# Redesigning a nanobody against a ParB N-terminal domain-containing protein

Target, a ParB N-terminal domain-containing protein from Rhodospirillales: MKTIDIAIEEIYVPVKSKKNADDARVEAAAEGYIETGKIIPVRVRHDGKRYVLVNGVNRLAALKALGEETITAFLVRAVQH

Starting nanobody: QVQLVESGGGLVQTGDSLRLSCAASGRTFSDYNMGWFRQAPGKERELVAAIISSGLIAYYADFAKGRFTISRDNAKNMLYLRMSSLKPEDTAVYYCAASNRGRFRIGPEYFDYWGQGTQVTVSS

The target site comprises Asp23, Val26, Glu27, Ala30, Glu31, Tyr33, Ile34, Glu35, Ala65 and Leu66 in helices, and Gly67, Glu68 and Glu69 in a loop. The nanobody meets it with its CDR2 and CDR3 loops and its framework residue Lys65. Numbering is sequential along each chain and follows no antibody scheme.

Every structure and binding outcome here is computed, not measured. Each round makes one replacement in the running best, initially the starting nanobody.

## Round 1

Q: The binder's Tyr59, in CDR2, packs against target Glu31, Ile34 and Glu35 and hydrogen-bonds to Glu35. Is the binder predicted to be worse after Tyr59His?

A: No, it is predicted to bind about the same, so Tyr59 stays. Histidine gives up Glu35 but packs against Glu31 and Ile34 and hydrogen-bonds to Glu31. A smaller ring seems an adequate substitute.

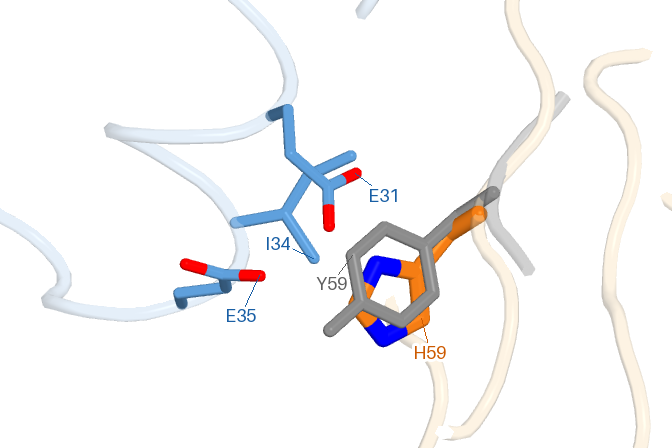
Tyr59His beside Glu31, Ile34 and Glu35, with the old side chain gray, the new one orange and target residues blue. Here and below, any dashes link polar atoms that lie close in one sampled model; the text counts only contacts that most of the models share.

## Round 2

Q: Does predicted binding get worse or better with Tyr59Arg, which replaces the same ring lying on target Glu31, Ile34 and Glu35?

A: Much worse, most likely, and no reliable binding arrangement emerges. A positive charge looks attractive between glutamates, but flexible arginine may be unable to cover Ile34 as a ring does.

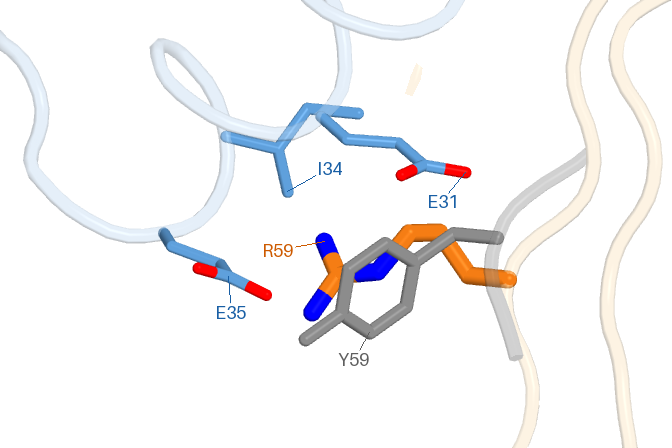
Tyr59Arg with target Glu31, Ile34 and Glu35.

## Round 3

Q: Tyr59Phe removes the hydroxyl from the ring that hydrogen-bonds to target Glu35. Is it predicted to improve on the running best?

A: No, the two are roughly equal, and tyrosine is retained. Phenylalanine still packs against Glu31, Ile34 and Glu35 without the hydrogen bond, suggesting that the ring matters more than its hydroxyl.

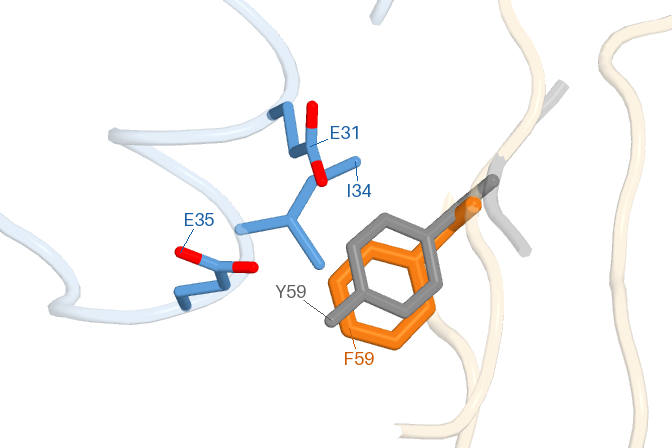
Tyr59Phe with target Glu31, Ile34 and Glu35.

## Round 4

Q: In CDR3, the binder's Arg103 lies against target Glu68 and forms a salt bridge with it. Is Arg103Tyr likely to harm predicted binding?

A: Yes, it is likely harmful, and it is dropped. The model cannot place this variant with confidence. Tyrosine cannot form the salt bridge, but the difficulty may lie more in fitting a bulky, rigid ring beside the target's loop.

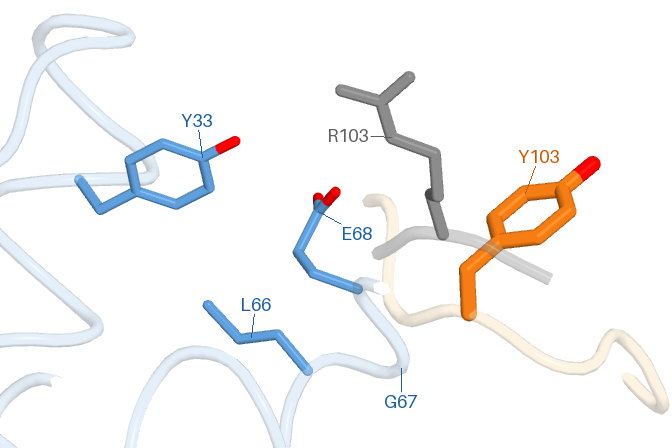
Arg103Tyr with target Tyr33, Leu66, Gly67 and Glu68.

## Round 5

Q: The binder's Arg105, also in CDR3, has its own salt bridge to target Glu68. What verdict does the prediction give Arg105Leu?

A: Unfavourable; predicted binding goes down, so arginine stays. The modelled complex is too uncertain to read contacts from. Leucine has no charge to offer Glu68, which plausibly accounts for the loss.

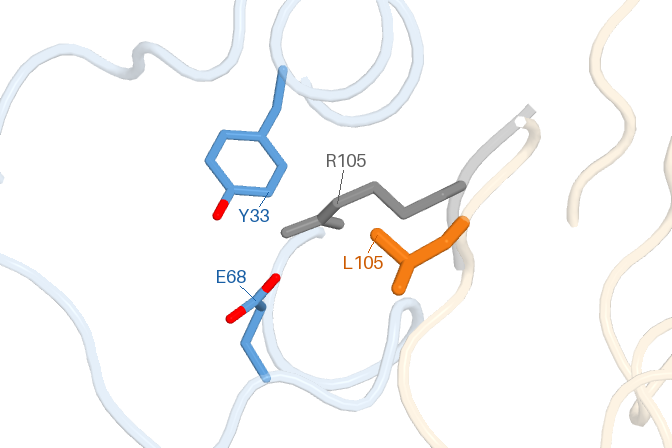
Arg105Leu with target Tyr33 and Glu68.

## Round 6

Q: The binder's Ile106, in CDR3, rests on target Ile34. Would Ile106Met be a step backward in predicted binding?

A: No, more like standing still, and it is not adopted. Methionine only grazes Ile34. Target Glu31 also loses its packing with the binder's Tyr59 and its salt bridge with the binder's Lys65. The contacts do not explain why these losses go unpenalized.

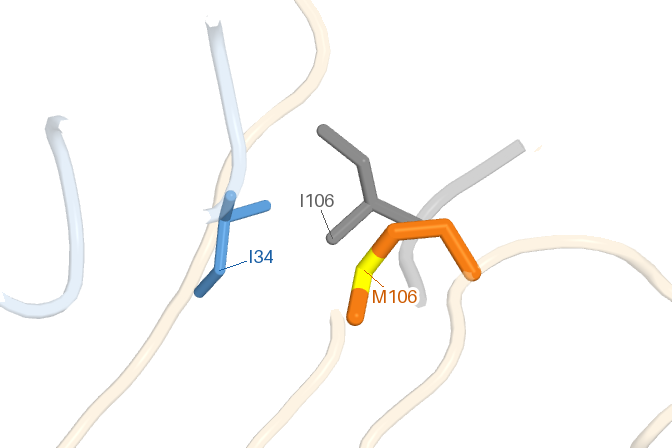
Ile106Met with target Ile34.

## Round 7

Q: The binder's Gly102, in CDR3, only brushes target Leu66 and Gly67. Is the binder expected to be worse after Gly102Lys?

A: No, it is predicted to bind better, and it becomes the running best. Lysine lies against Gly67 and forms a salt bridge with target Glu69. Reaching this previously unused acid probably helps in this design.

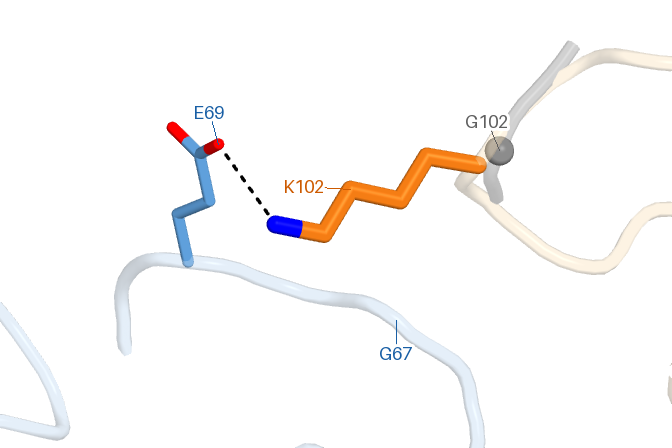
Gly102Lys with target Gly67 and Glu69.

## Round 8

Q: Does predicted binding get worse or better with Arg103Thr, which removes an arginine packed against and salt-bridged to target Glu68?

A: Much worse, most likely, so Arg103 remains. Threonine keeps the packing on Glu68 but not the salt bridge. The binder's Ile57 gains contact with target Ala65, while its Lys102 comes away from target Gly67. The lost charge may contribute here, though the contacts do not clearly explain so large a drop.

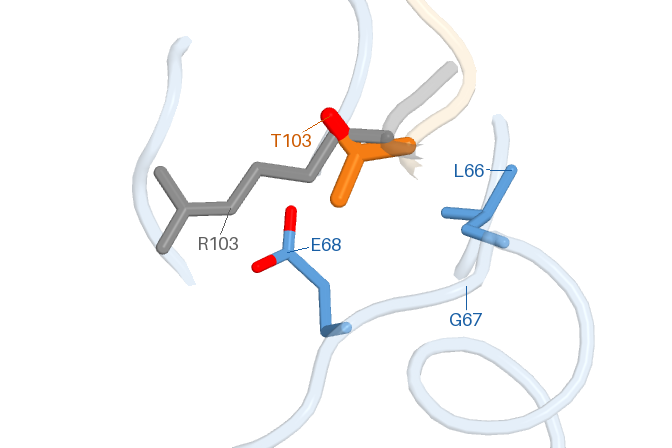
Arg103Thr with target Leu66, Gly67 and Glu68.

## Round 9

Q: The binder's Leu56, in CDR2, makes only glancing contact with target Glu27. Is Leu56Arg predicted to improve on the running best?

A: Yes, it is a predicted improvement, carried forward alongside Lys102. Arginine forms a salt bridge with target Asp23, although the binder's Lys102 loses its packing on target Gly67. A long, positive side chain probably suits this acidic stretch of helix better than a hydrophobic one.

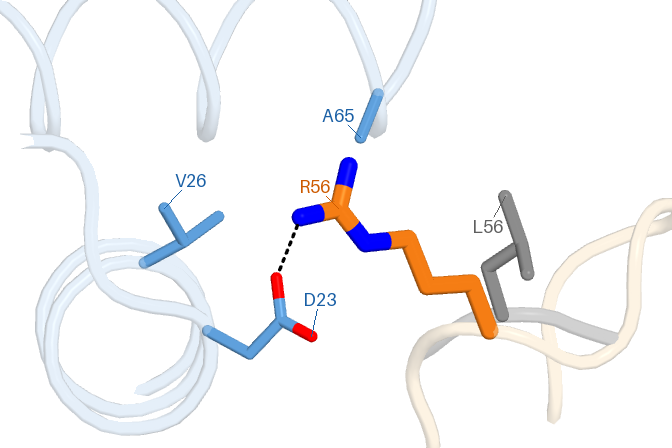
Leu56Arg with target Asp23, Val26 and Ala65.

## Round 10

Q: With Arg56 and Lys102 in place, the binder's Arg105 still pairs with target Glu68. Is Arg105Leu likely to harm predicted binding now?

A: Yes, it is again likely harmful and is set aside. Leucine finds no lasting contact with the target. A loss in both backgrounds suggests that this salt bridge is useful in its own right.

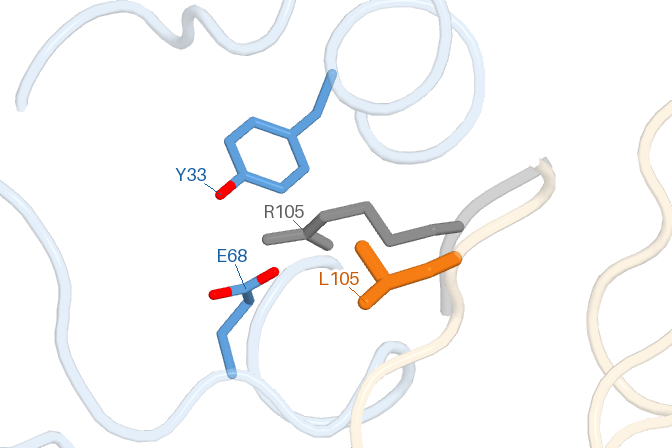
Arg105Leu with target Tyr33 and Glu68.

## Round 11

Q: In the running best, the binder's Ile52, in CDR2, just skims target Ala65 and Leu66. What is the predicted verdict on Ile52Thr?

A: Favourable; predicted binding goes up, and Thr52 joins Arg56 and Lys102 in the running best. Threonine touches the same residues just as lightly, but the binder's Ile57 now packs against target Glu27. A smaller, uncharged side chain may let CDR2 settle more closely, an indirect benefit.

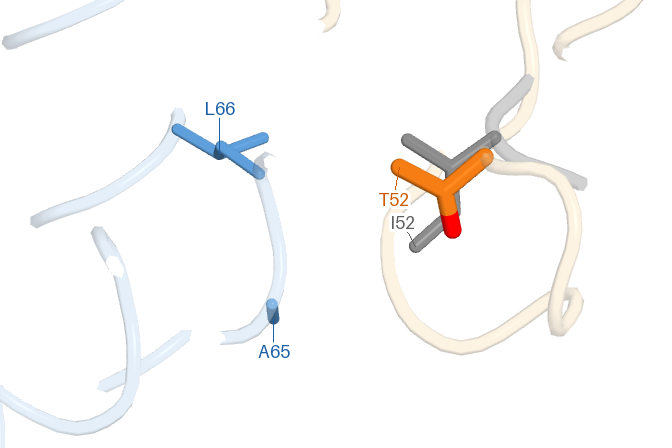
Ile52Thr with target Ala65 and Leu66.

## Round 12

Q: The binder's Tyr59 still covers target Glu31, Ile34 and Glu35 and hydrogen-bonds to Glu35. Would Tyr59Glu be a step backward?

A: Yes, predicted binding worsens, and tyrosine stays. Glutamate packs on Ile34 but brings a negative charge close to Glu31 and Glu35, where repulsion is likely. Since arginine also fares badly here, while histidine and phenylalanine hold level, the position seems to call for a ring.

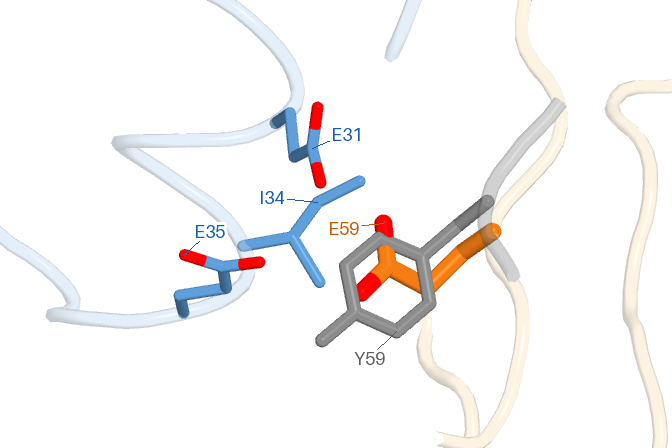
Tyr59Glu with target Glu31, Ile34 and Glu35.

## Round 13

Q: The binder's Arg56 is salt-bridged to target Asp23. Is the binder predicted to be worse after Arg56Leu restores the original residue?

A: Yes, it is predicted to bind far worse, so Arg56 is kept. No dependable complex is modelled. The result supports the value of the Asp23 salt bridge, and the size of the drop hints that the design with Thr52 leans heavily on it.

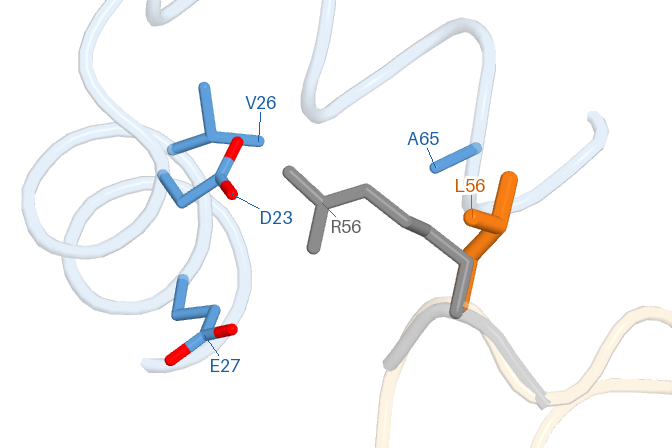
Arg56Leu laid onto the earlier design's pose, with target Asp23, Val26, Glu27 and Ala65.

## Round 14

Q: The binder's Phe104, in CDR3, packs against target Ile34 and Leu66, and its backbone hydrogen-bonds to that of Leu66. Does predicted binding get worse or better with Phe104Thr?

A: Much worse, most likely, and the replacement is discarded. The binder's placement becomes uncertain. Threonine is probably too small and polar to cover this hydrophobic patch, and the ring may also steady the backbone hydrogen bond.

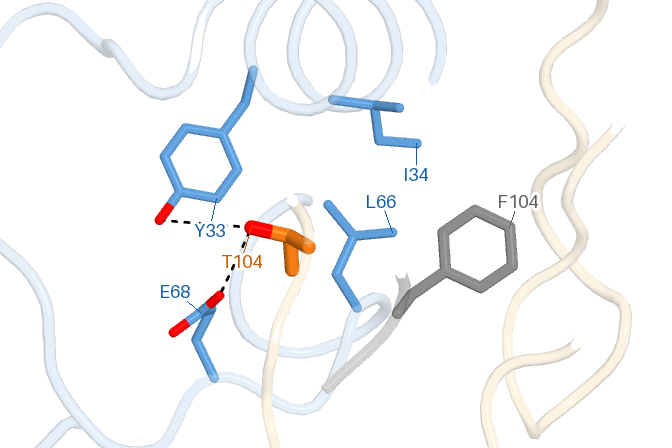
Phe104Thr with target Tyr33, Ile34, Leu66 and Glu68.

## Round 15

Q: Phe104Arg exchanges the same ring on target Ile34 and Leu66 for a long, charged side chain. Is it predicted to be an improvement?

A: No, it is a large step backward in the prediction, again without a trustworthy pose, and Phe104 stays. Size alone appears insufficient. Despite the nearby target Glu68, this spot seems to need a hydrophobic surface.

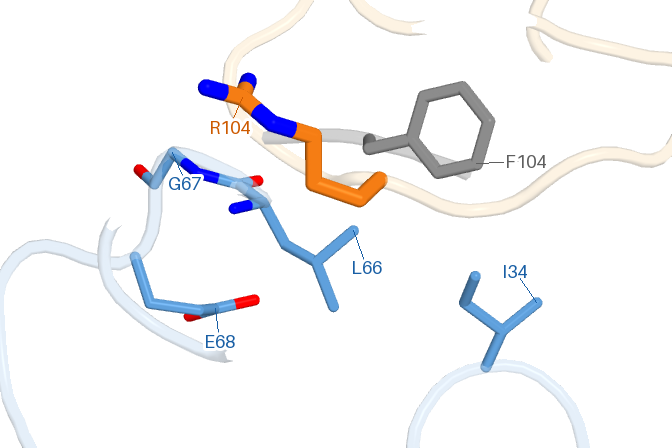
Phe104Arg laid onto the earlier design's pose, with target Ile34, Leu66, Gly67 and Glu68.

## Round 16

Q: The binder's Arg103 keeps its packing and salt bridge with target Glu68. Is Arg103Thr likely to harm predicted binding now that Thr52 and Arg56 are present?

A: No, it is likely neutral, and the running best is unchanged. Threonine packs on Glu68 without a salt bridge, as it does in round 8, where the predicted loss is large. Perhaps the revised CDR2 makes this bridge dispensable. The same replacement can fare very differently in different backgrounds.

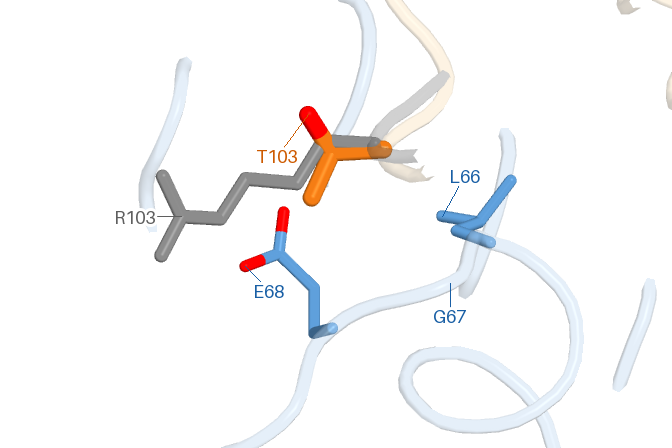
Arg103Thr with target Leu66, Gly67 and Glu68.

## Round 17

Q: In the running best, the binder's Lys102 lies against target Gly67 and pairs with target Glu69. What is the predicted verdict on Lys102Ser?

A: Neutral; predicted binding is flat, and lysine is retained. Serine loses the salt bridge and only brushes target Leu66 and Gly67. Either the bridge matters less after the CDR2 replacements, or part of the gain in round 7 comes simply from replacing flexible glycine.

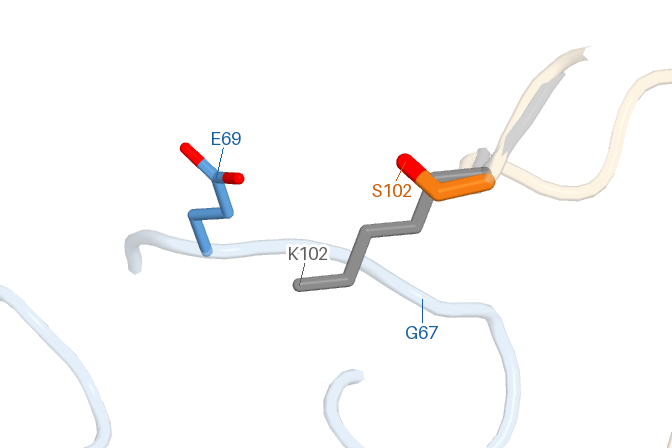
Lys102Ser with target Gly67 and Glu69.

## Round 18

Q: The binder's Thr52 lightly touches target Ala65 and Leu66. Would Thr52Asp be a step backward?

A: Yes, predicted binding worsens sharply, so Thr52 stays. Aspartate only grazes Ala65, and the binder's Ile57 loses its packing on target Leu66. A negative charge beside these nonpolar residues, on an otherwise acidic surface, probably unsettles CDR2. Even a lightly touching position can be selective.

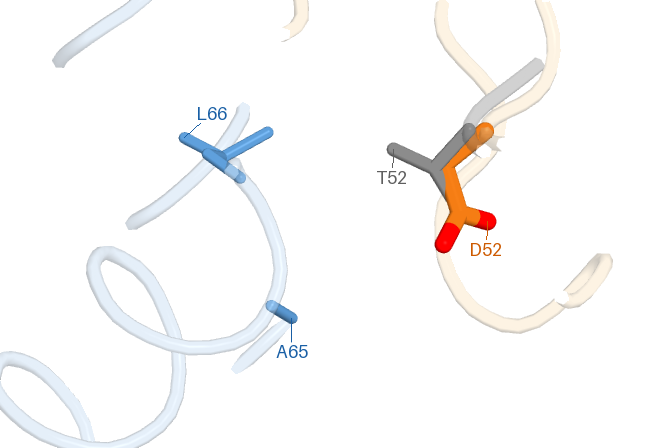
Thr52Asp with target Ala65 and Leu66.

## Round 19

Q: Is the binder predicted to be worse after Arg103Asn replaces the arginine that lies against and pairs with target Glu68?

A: No, it is predicted to bind about the same, and Arg103 is left in place. Asparagine makes only faint contact with target Leu66, Gly67 and Glu68. Like round 16, this suggests that a small polar residue suffices here in this background.

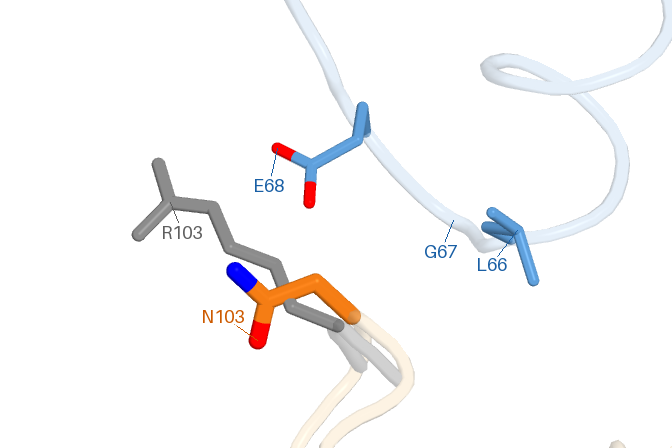
Arg103Asn with target Leu66, Gly67 and Glu68.

## The resulting design

The overall best carries Ile52Thr/Leu56Arg/Gly102Lys. It is predicted to bind far better than the starting nanobody, with a confidently modelled interface.

Final sequence: QVQLVESGGGLVQTGDSLRLSCAASGRTFSDYNMGWFRQAPGKERELVAAITSSGRIAYYADFAKGRFTISRDNAKNMLYLRMSSLKPEDTAVYYCAASNRKRFRIGPEYFDYWGQGTQVTVSS

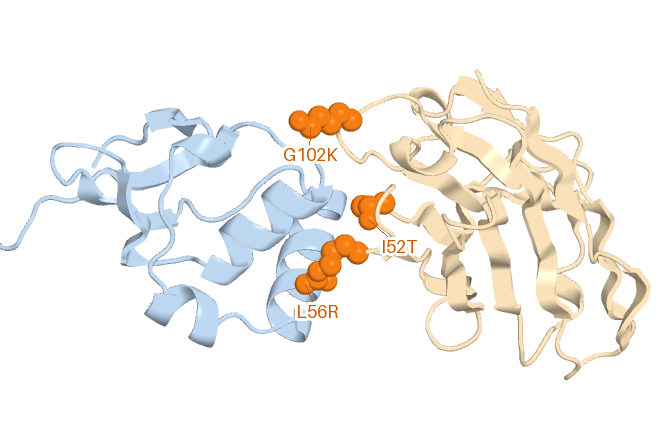
The final complex, with the target pale blue, the binder pale orange and side chains that differ from the start as orange spheres.

## What this target wants from a binder

The predictions favor a hydrophobic centre bordered by well-placed positive charges. At the centre, the binder's Phe104 covers target Ile34 and Leu66, while binder position 59 needs a ring across target Glu31, Ile34 and Glu35; tyrosine, phenylalanine and histidine serve about equally. The binder's Ile57 and Ile106 add packing, and its Lys65 pairs with target Glu31, though Ile57 and Lys65 are never varied.

At the border, the best-supported charges are the binder's Arg56, facing target Asp23, and Arg105, facing target Glu68. Its Lys102 and Arg103 also form salt bridges, but in the final design either one can give way to a small polar residue at no clear predicted cost. Binder position 52 does best with small, uncharged threonine.

The predictions argue against acids at binder positions 52 and 59, leucine at 56 or 105, tyrosine at 103 and threonine at 104. They also argue against arginine at 59 or 104: even on this acidic target, positive charge appears to be no substitute for the rings at the centre.